# Editing an antibody against a mannose-6-phosphate isomerase

The target was a mannose-6-phosphate isomerase from Catellatospora, or possibly one domain of it: MVTTAPATADRLLLVSVVAAGEWMVELAETVMIRPGQRHWFDDGTLHVQSPGGALRTVRGVGFHRCV

The starting binder was an antibody Fv: VH: QVQLPESGPRLVKPSETLSLTCSVSGESVNSPYAYSTWIRQHPGKGLEWIGNIFHNRRTDYSPSLKTRLTISIDTSKNQFYLRLNSATAADTAVYYCARARPVDSTSDVYFFSMGVWGQGTTVTVSS VL: DIVMTQSPLSLPVTPGEPASISCRSSQSLLDEDGYIWLDWYLQKPGQSPQLLIYLASNRASGVPDRFSGSGSGTYFTLKISRVEAEDVGVYYCMQHVNYIRTFGQGTKVEIK

In silico complex, binder last:
């Protein structure tokens, strides 16, 4: 199972590809993650959670094993 | 339907640990589309938020309780727990568990609020 | 911590008349996406709290349309257009704009 540890962003991030273990995962779209938002990749999906509890999900669409 | 019965001792001695269980039925405690909450209510007073725990085990604790507080999940029993160390009479209250669940959504964003609550359990801290 | 202050703390009402409860926050509840993280809960006598309003102005499922929420920034209002006997109880606002949640002190609505 490809996952990333949960993290809280400390600056603005623009994410179109997630590195998880030996995998590179292309996202269905580029995601902006703002400072204070929590994010993690799990179950083929990037999750971004605001402090208020809003949850945005963006699916992975391309899975590539790094050599 | 989602139900959240609370359980645990009704009487706790001062300095001992207050321990409560919330049993979740009708959904998984480990769902990323909900999170678990403890709230208490002192006699004759209002609601006080204690803390949250998410499926990935991240927690947020009330600053006033943080140093004594542990919230945890047991996925195999589909339960989440409250432990409050070093209990005092000031911890006497009705304790509620609640689940924050989606109340609205847009195409790719879900909004959560505490839509499901347990019945509450009274804990008295007294010698 | 964000302090939530409700007014009034006690509200005697006559059935059929309107009621209004206010809630003020010590900081803005508006986030960068334009969402206002303010919920209203009702605790009827002898019952657990129940969600009435989320995101300042949206009624939760099953909540009658006589309940409405409004406000922005730091000042919020819950209105009951015509109070019914079943509306008695304690009303709480709660903020969750940050990871730490805080409730107002409650407004007790009772039939006079």

Binder residues carry H: for the heavy chain or L: for the light chain, and target residues have no prefix. Numbering is sequential along each chain. All structures and binding effects described here were predicted by computation, and none was measured.

The site centred on the target's Q49 to T57, two stretches of strand joined by a turn at P51 and G52. The antibody's CDR-H3 loop lay along A54 to T57, making backbone hydrogen bonds, while CDR-L3 met the turn. Nearby, CDR-H2 faced R38, W40 and P6, and CDR-L1 faced R34. The starting design served as the first lead.

## 1. H:R58Q/H:D108E/H:F112Y

This variant came out about level with the starting design in the prediction. Glutamine at H:58 removed a positive charge near R38 and kept a hydrogen bond to T8. H:E108 held its backbone bond to T57 but lost the salt bridge to R56, while H:Y112 touched G53 as well as L55. Gains and losses may have cancelled, and the edits were not kept.

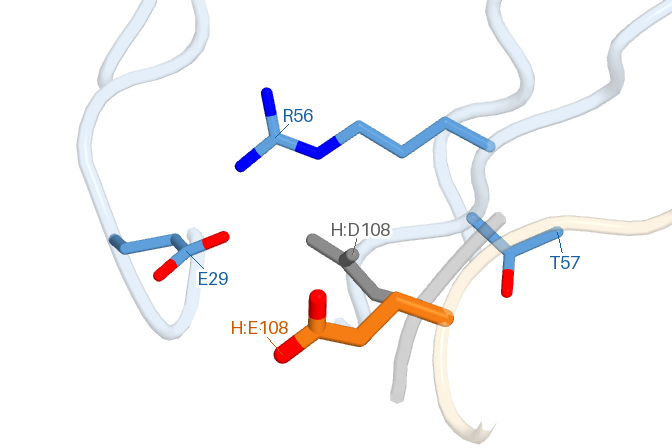
H:D108E beside E29, R56 and T57, with the old side chain in gray, the new one in orange and target residues in blue. These views use one predicted model apiece and draw its polar contacts as dashes; a bond that most other predictions lack is treated as absent in the text.

## 2. L:D33F/L:Y99N

The pair scored far below the current lead. L:D33 had formed a salt bridge with R34, and L:Y99 had rested against R38, S50 and P51 while hydrogen bonding to the G36 backbone. The variant could not be placed reliably on the target, so its contacts are unknown. Giving up both a charge pair and a broad ring at the turn probably cost too much.

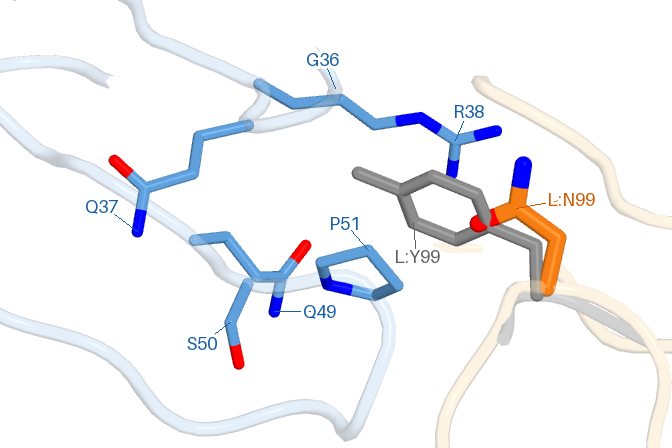
L:Y99N overlaid on the earlier design's pose, near G36, R38, S50 and P51.

## 3. H:Y110F/L:E32S/L:D33Q

Together, these edits were expected to hurt binding. H:F110 preserved the backbone hydrogen bond to L55. In CDR-L1, however, both salt bridges to R34 disappeared: serine hardly reached the arginine, and glutamine lay against it without a charge. The loss of negative charge there is the likeliest explanation.

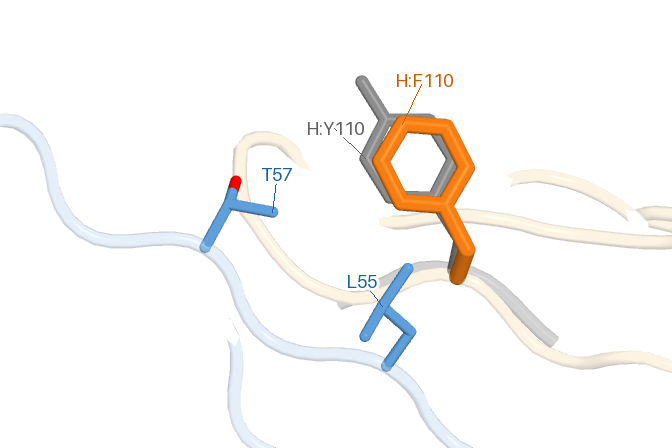
H:Y110F with target residues L55 and T57.

## 4. H:F54Y/H:P102V

This variant came out ahead in the prediction and became the current lead. H:F54 in CDR-H2 had leaned on Q49, whereas tyrosine only grazed Q49 and R38. H:N56 took over contact with W40 from H:H55, and H:Y33 lost its contact with L55.

Neither proline nor valine at H:102 made steady contact with the target. Removing proline might have let CDR-H3 settle differently, but the contacts do not explain the gain or assign it to either edit.

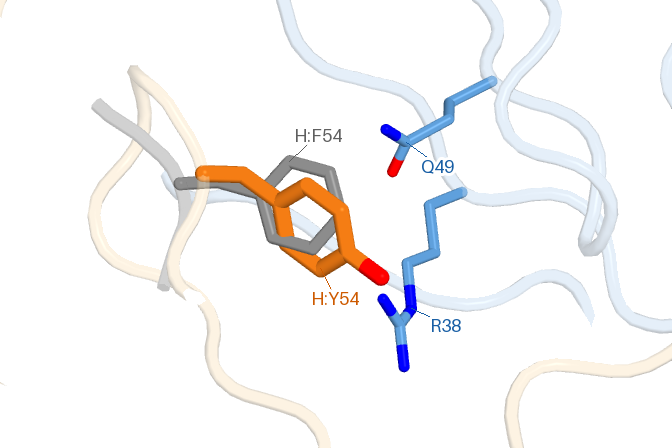
H:F54Y beside R38 and Q49.

## 5. H:D108L/L:D33E/L:Y99M

The prediction put this combination far behind the current lead, with no dependable bound structure. Leucine could not reproduce the salt bridge from H:D108 to R56, and methionine lacked the flat ring and hydroxyl that L:Y99 had presented to the target. L:D33E at least retained the charge facing R34, making it the least likely cause.

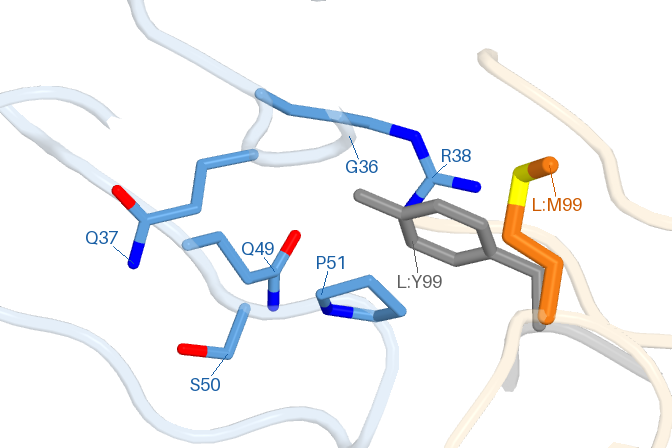
L:Y99M among G36, R38, S50 and P51.

## 6. H:N56I/H:D60W

These CDR-H2 edits were expected to hurt badly. H:N56 had sat against P6 and W40, and H:D60 had formed a salt bridge with R38. No trustworthy placement emerged for the variant. Replacing a small acid with bulky tryptophan plausibly removed the attraction to R38 and crowded its surroundings, though isoleucine may have contributed.

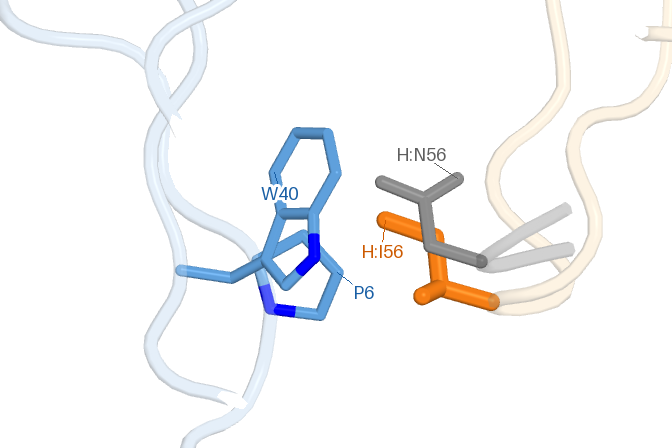
H:N56I next to P6 and W40.

## 7. H:N56F/L:V97H/L:Y99W

This variant scored about the same as the current lead and was set aside. H:F56 retained contact with P6 and W40, and L:H97 brushed the turn as lightly as valine had. L:W99 lost the hydrogen bond to G36 but still covered R38, S50 and P51, and reached Q49 too. This suggests that a broad aromatic surface at L:99 mattered more than that hydrogen bond.

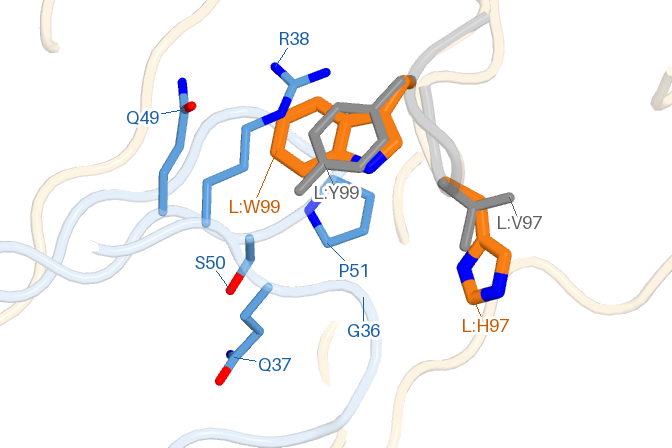
L:Y99W and L:V97H with G36, R38, Q49, S50 and P51.

## 8. H:D108Q/H:F111G/L:H96Y

Predicted binding fell far below that of the current lead, and the variant's position on the target was uncertain. The edits removed the charge that paired with R56, stripped away the ring lying on A54, and enlarged the residue that had hydrogen bonded to the G52 backbone. Any of these could have disturbed the fit.

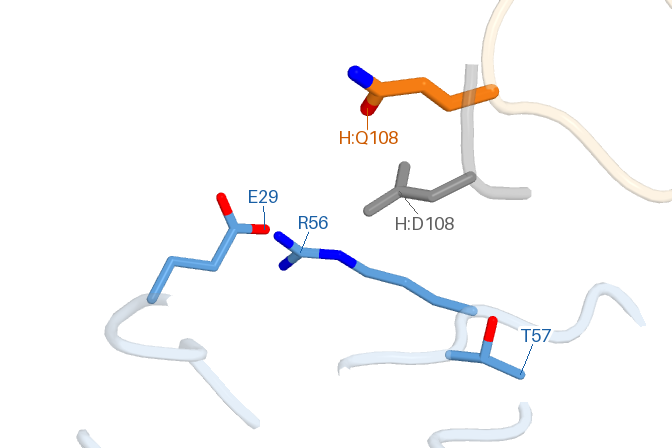
H:D108Q overlaid on the earlier design's pose, near E29, R56 and T57.

## 9. H:N56F/H:Y110G

This pair came out far behind in the prediction. The contacts do not show why: H:F56 still met P6 and W40, and H:G110 still made the backbone bond to L55. Since H:N56F had been tolerated in variant 7, suspicion falls on glycine, whose flexibility could make CDR-H3 harder to hold in shape against a strand.

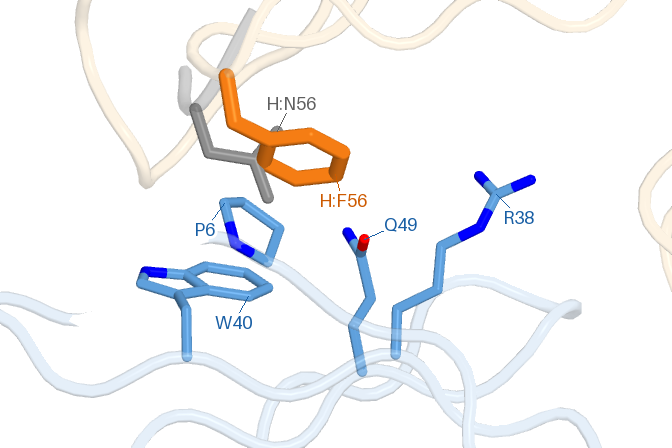
H:N56F with P6, R38, W40 and Q49.

## 10. H:P32I/H:R58V/H:F111Y

The combination scored above the current lead and replaced it, carrying the edits of variant 4 along. H:R58 had placed a positive charge beside the target's R38. Valine kept the contact without that charge and also reached P6. H:I32 in CDR-H1 only skimmed L55, as proline had, while H:Y111 stayed on A54 and was joined there by H:F112.

Less repulsion and more nonpolar contact at H:58 make a reasonable explanation, although the edit was never isolated. Variant 1 had also removed this charge, with no net gain.

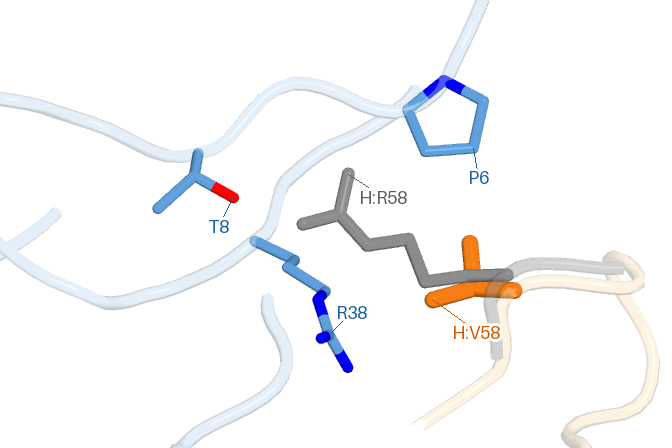
H:R58V beside P6, T8 and R38.

## 11. H:D108G/L:W37Y

These edits made little difference to the prediction and were not kept. In the current lead, H:D108 no longer paired with R56 but still sat near the negative E29. Glycine lost the backbone bond to T57, perhaps offset by relief of that repulsion. In CDR-L1, L:Y37 covered G52 but not A54, and the salt bridge from L:D33 to R34 also dropped out.

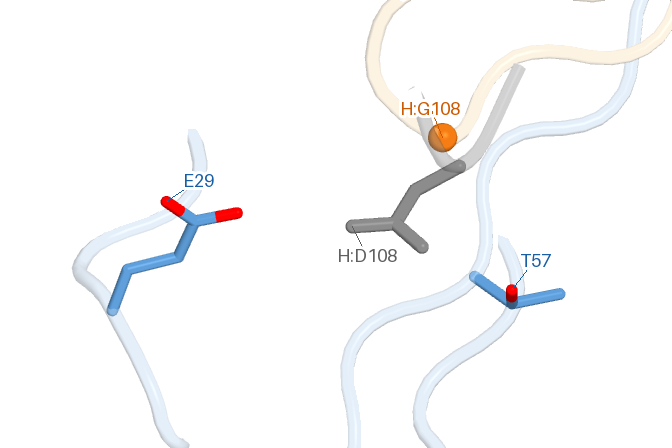
H:D108G near E29 and T57.

## 12. L:V97R/L:Y99F/L:R101K

This CDR-L3 variant scored far below the current lead. L:R97 gained a backbone bond to G52, and L:F99 kept most of the ring's contacts, trading the bond to G36 for a backbone bond to P51. But where L:R101 had hydrogen bonded to the backbones of P51 and G52, lysine made no lasting contact. Arginine's flat, branched tip probably suited the turn in a way that charge alone could not.

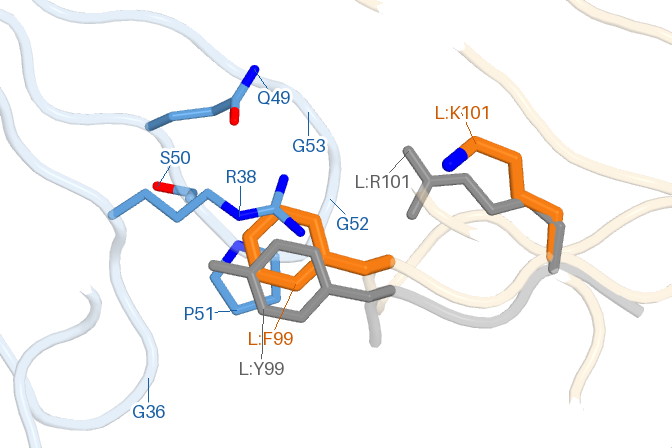
L:Y99F and L:R101K with G36, R38, P51 and G52.

## 13. L:D33E/L:Y99D

The two edits were expected to hurt binding greatly. L:E33 preserved the salt bridge to R34, whereas L:D99 lost the bond to G36 and scarcely reached R38 and P51. That points to the missing tyrosine. Even with an arginine nearby, a short acid apparently could not stand in for the ring.

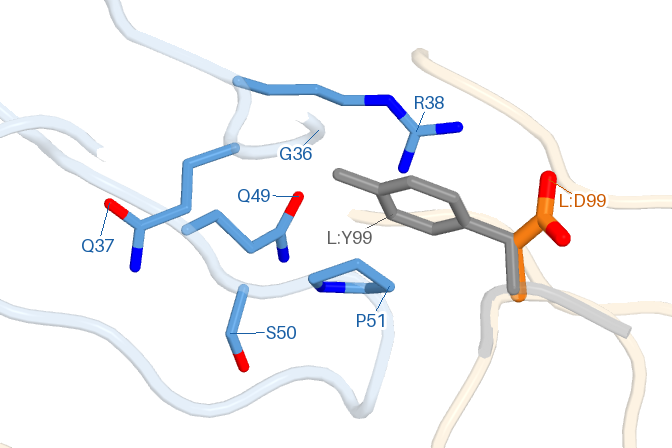
L:Y99D among G36, R38, S50 and P51.

## 14. L:N98Y/L:Y99D/L:R101Q

This variant landed far behind in the prediction, without a credible bound arrangement. L:N98 had made only marginal contact with P51, but L:Y99 and L:R101 had both held the turn closely. Losing the ring and the arginine together probably undid that hold, consistent with variants 12 and 13.

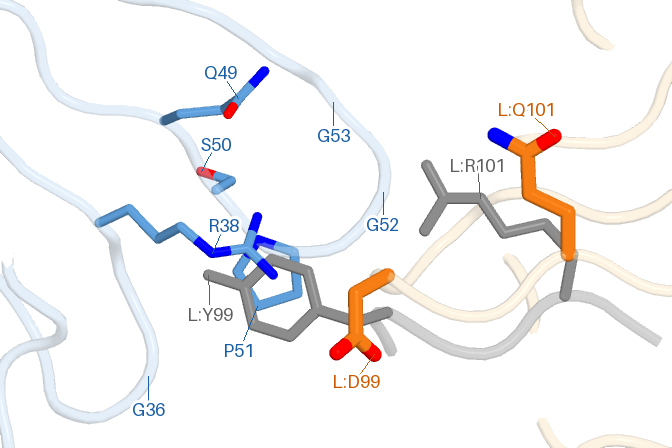
L:Y99D and L:R101Q with G36, R38, P51 and G52.

## 15. H:D108L/H:Y110R/H:Y111N

With these CDR-H3 edits, the design scored below the current lead. H:L108 lost the backbone bond to T57, while H:R110 kept the one to L55. H:N111 hardly reached A54, and H:F112 lost contact with it too. Uncovering this small nonpolar residue may explain the decline, though the loss of tyrosine at H:110 could also have mattered.

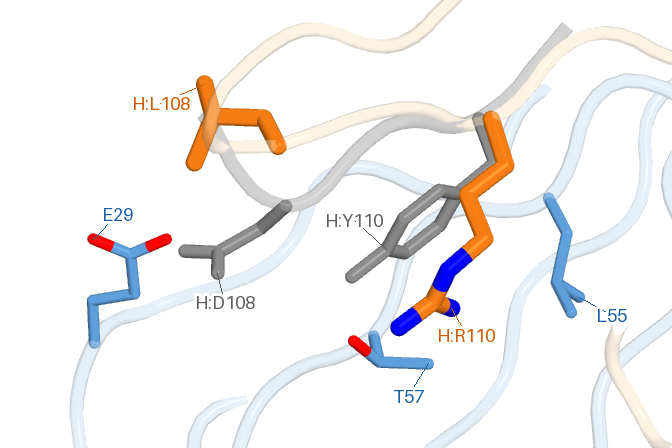
H:D108L and H:Y110R beside E29, L55 and T57.

## 16. H:D108G/L:D33E

The prediction was roughly unchanged, so the current lead stayed. H:G108 again exchanged the backbone bond to T57 for glancing contacts, and glutamate at L:33 paired with R34 as aspartate had. Both edits appeared tolerable, strengthening the case that L:Y99D caused the drop in variant 13.

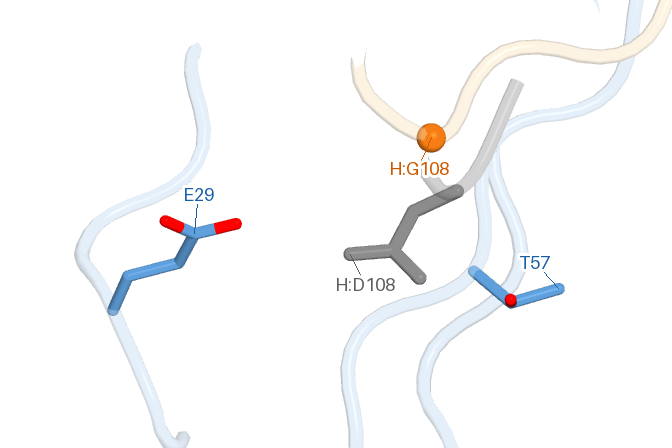
H:D108G with target residues E29 and T57.

## 17. H:T59W/L:W37L

This pair scored far below the current lead. Tryptophan at H:59 remained at the fringe of R38, like threonine before it. Leucine at L:37 gave up A54 and only grazed G52, and the L:D33 salt bridge was lost. Tyrosine had still covered G52 in variant 11, so a flat ring may be needed against this glycine. The added bulk at H:59 cannot be ruled out.

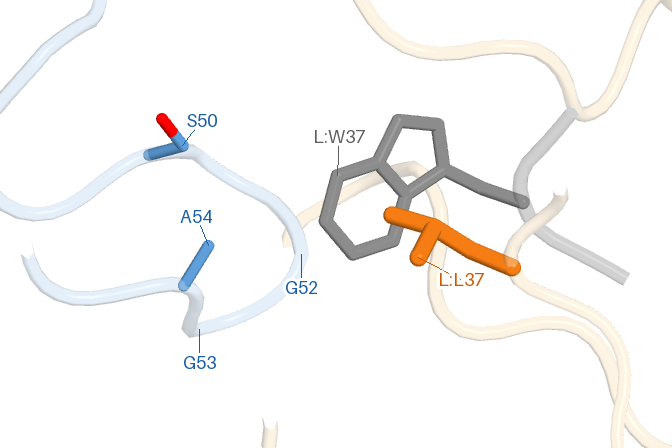
L:W37L beside S50, G52, G53 and A54.

## 18. H:D60N/L:E32Q/L:W37Y

These edits came out far behind in the prediction. H:N60 reduced the salt bridge with R38 to a hydrogen bond. L:Q32 still lay against R34, which now paired with L:D31 in place of L:D33, and L:Y37 again kept G52 but lost A54. Because L:W37Y had been tolerated earlier, the two neutralized acids are the likelier cause, particularly H:D60.

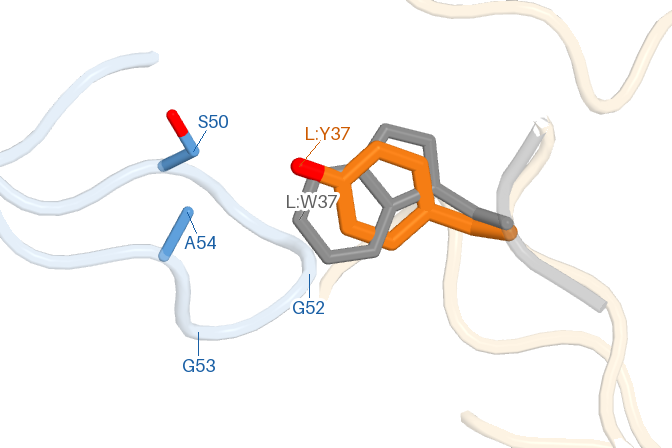
L:W37Y beside S50, G52, G53 and A54.

## What this target wants from a binder

The best design was variant 10, which carried H:P32I/H:F54Y/H:R58V/H:P102V/H:F111Y and scored above the start with a confidently predicted interface: VH: QVQLPESGPRLVKPSETLSLTCSVSGESVNSIYAYSTWIRQHPGKGLEWIGNIYHNRVTDYSPSLKTRLTISIDTSKNQFYLRLNSATAADTAVYYCARARVVDSTSDVYYFSMGVWGQGTTVTVSS VL: DIVMTQSPLSLPVTPGEPASISCRSSQSLLDEDGYIWLDWYLQKPGQSPQLLIYLASNRASGVPDRFSGSGSGTYFTLKISRVEAEDVGVYYCMQHVNYIRTFGQGTKVEIK

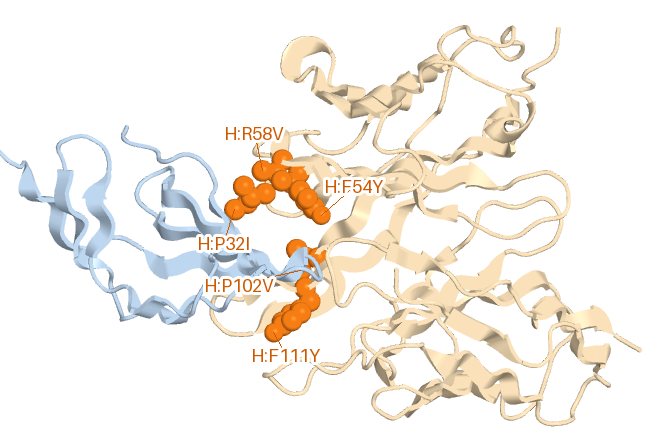
The final complex, with the target in pale blue, the binder in pale orange and side chains that differ from the start as orange spheres.

Every variant combined edits, so preferences at single positions are inferences. Around the P51–G52 turn, the predictions favor tyrosine or tryptophan at L:99 and L:37, with L:R101 and L:H96 hydrogen bonding to the target's backbone. Along the following strand, they favor backbone pairing from H:Y110 to L55 and aromatic side chains at H:111 and H:112 over A54 and L55.

Near R38, they favor aspartate at H:60 and a small nonpolar residue such as valine at H:58. R34 appears to want some negative charge from CDR-L1, with either acid serving at L:33. H:108 was more forgiving, accepting glutamate or glycine in variants that held level.

The changes to avoid, on these predictions, are removing the rings at L:99, L:37 or H:111, replacing L:R101 even with lysine, putting glycine at H:110, and neutralizing H:D60 or both L:E32 and L:D33.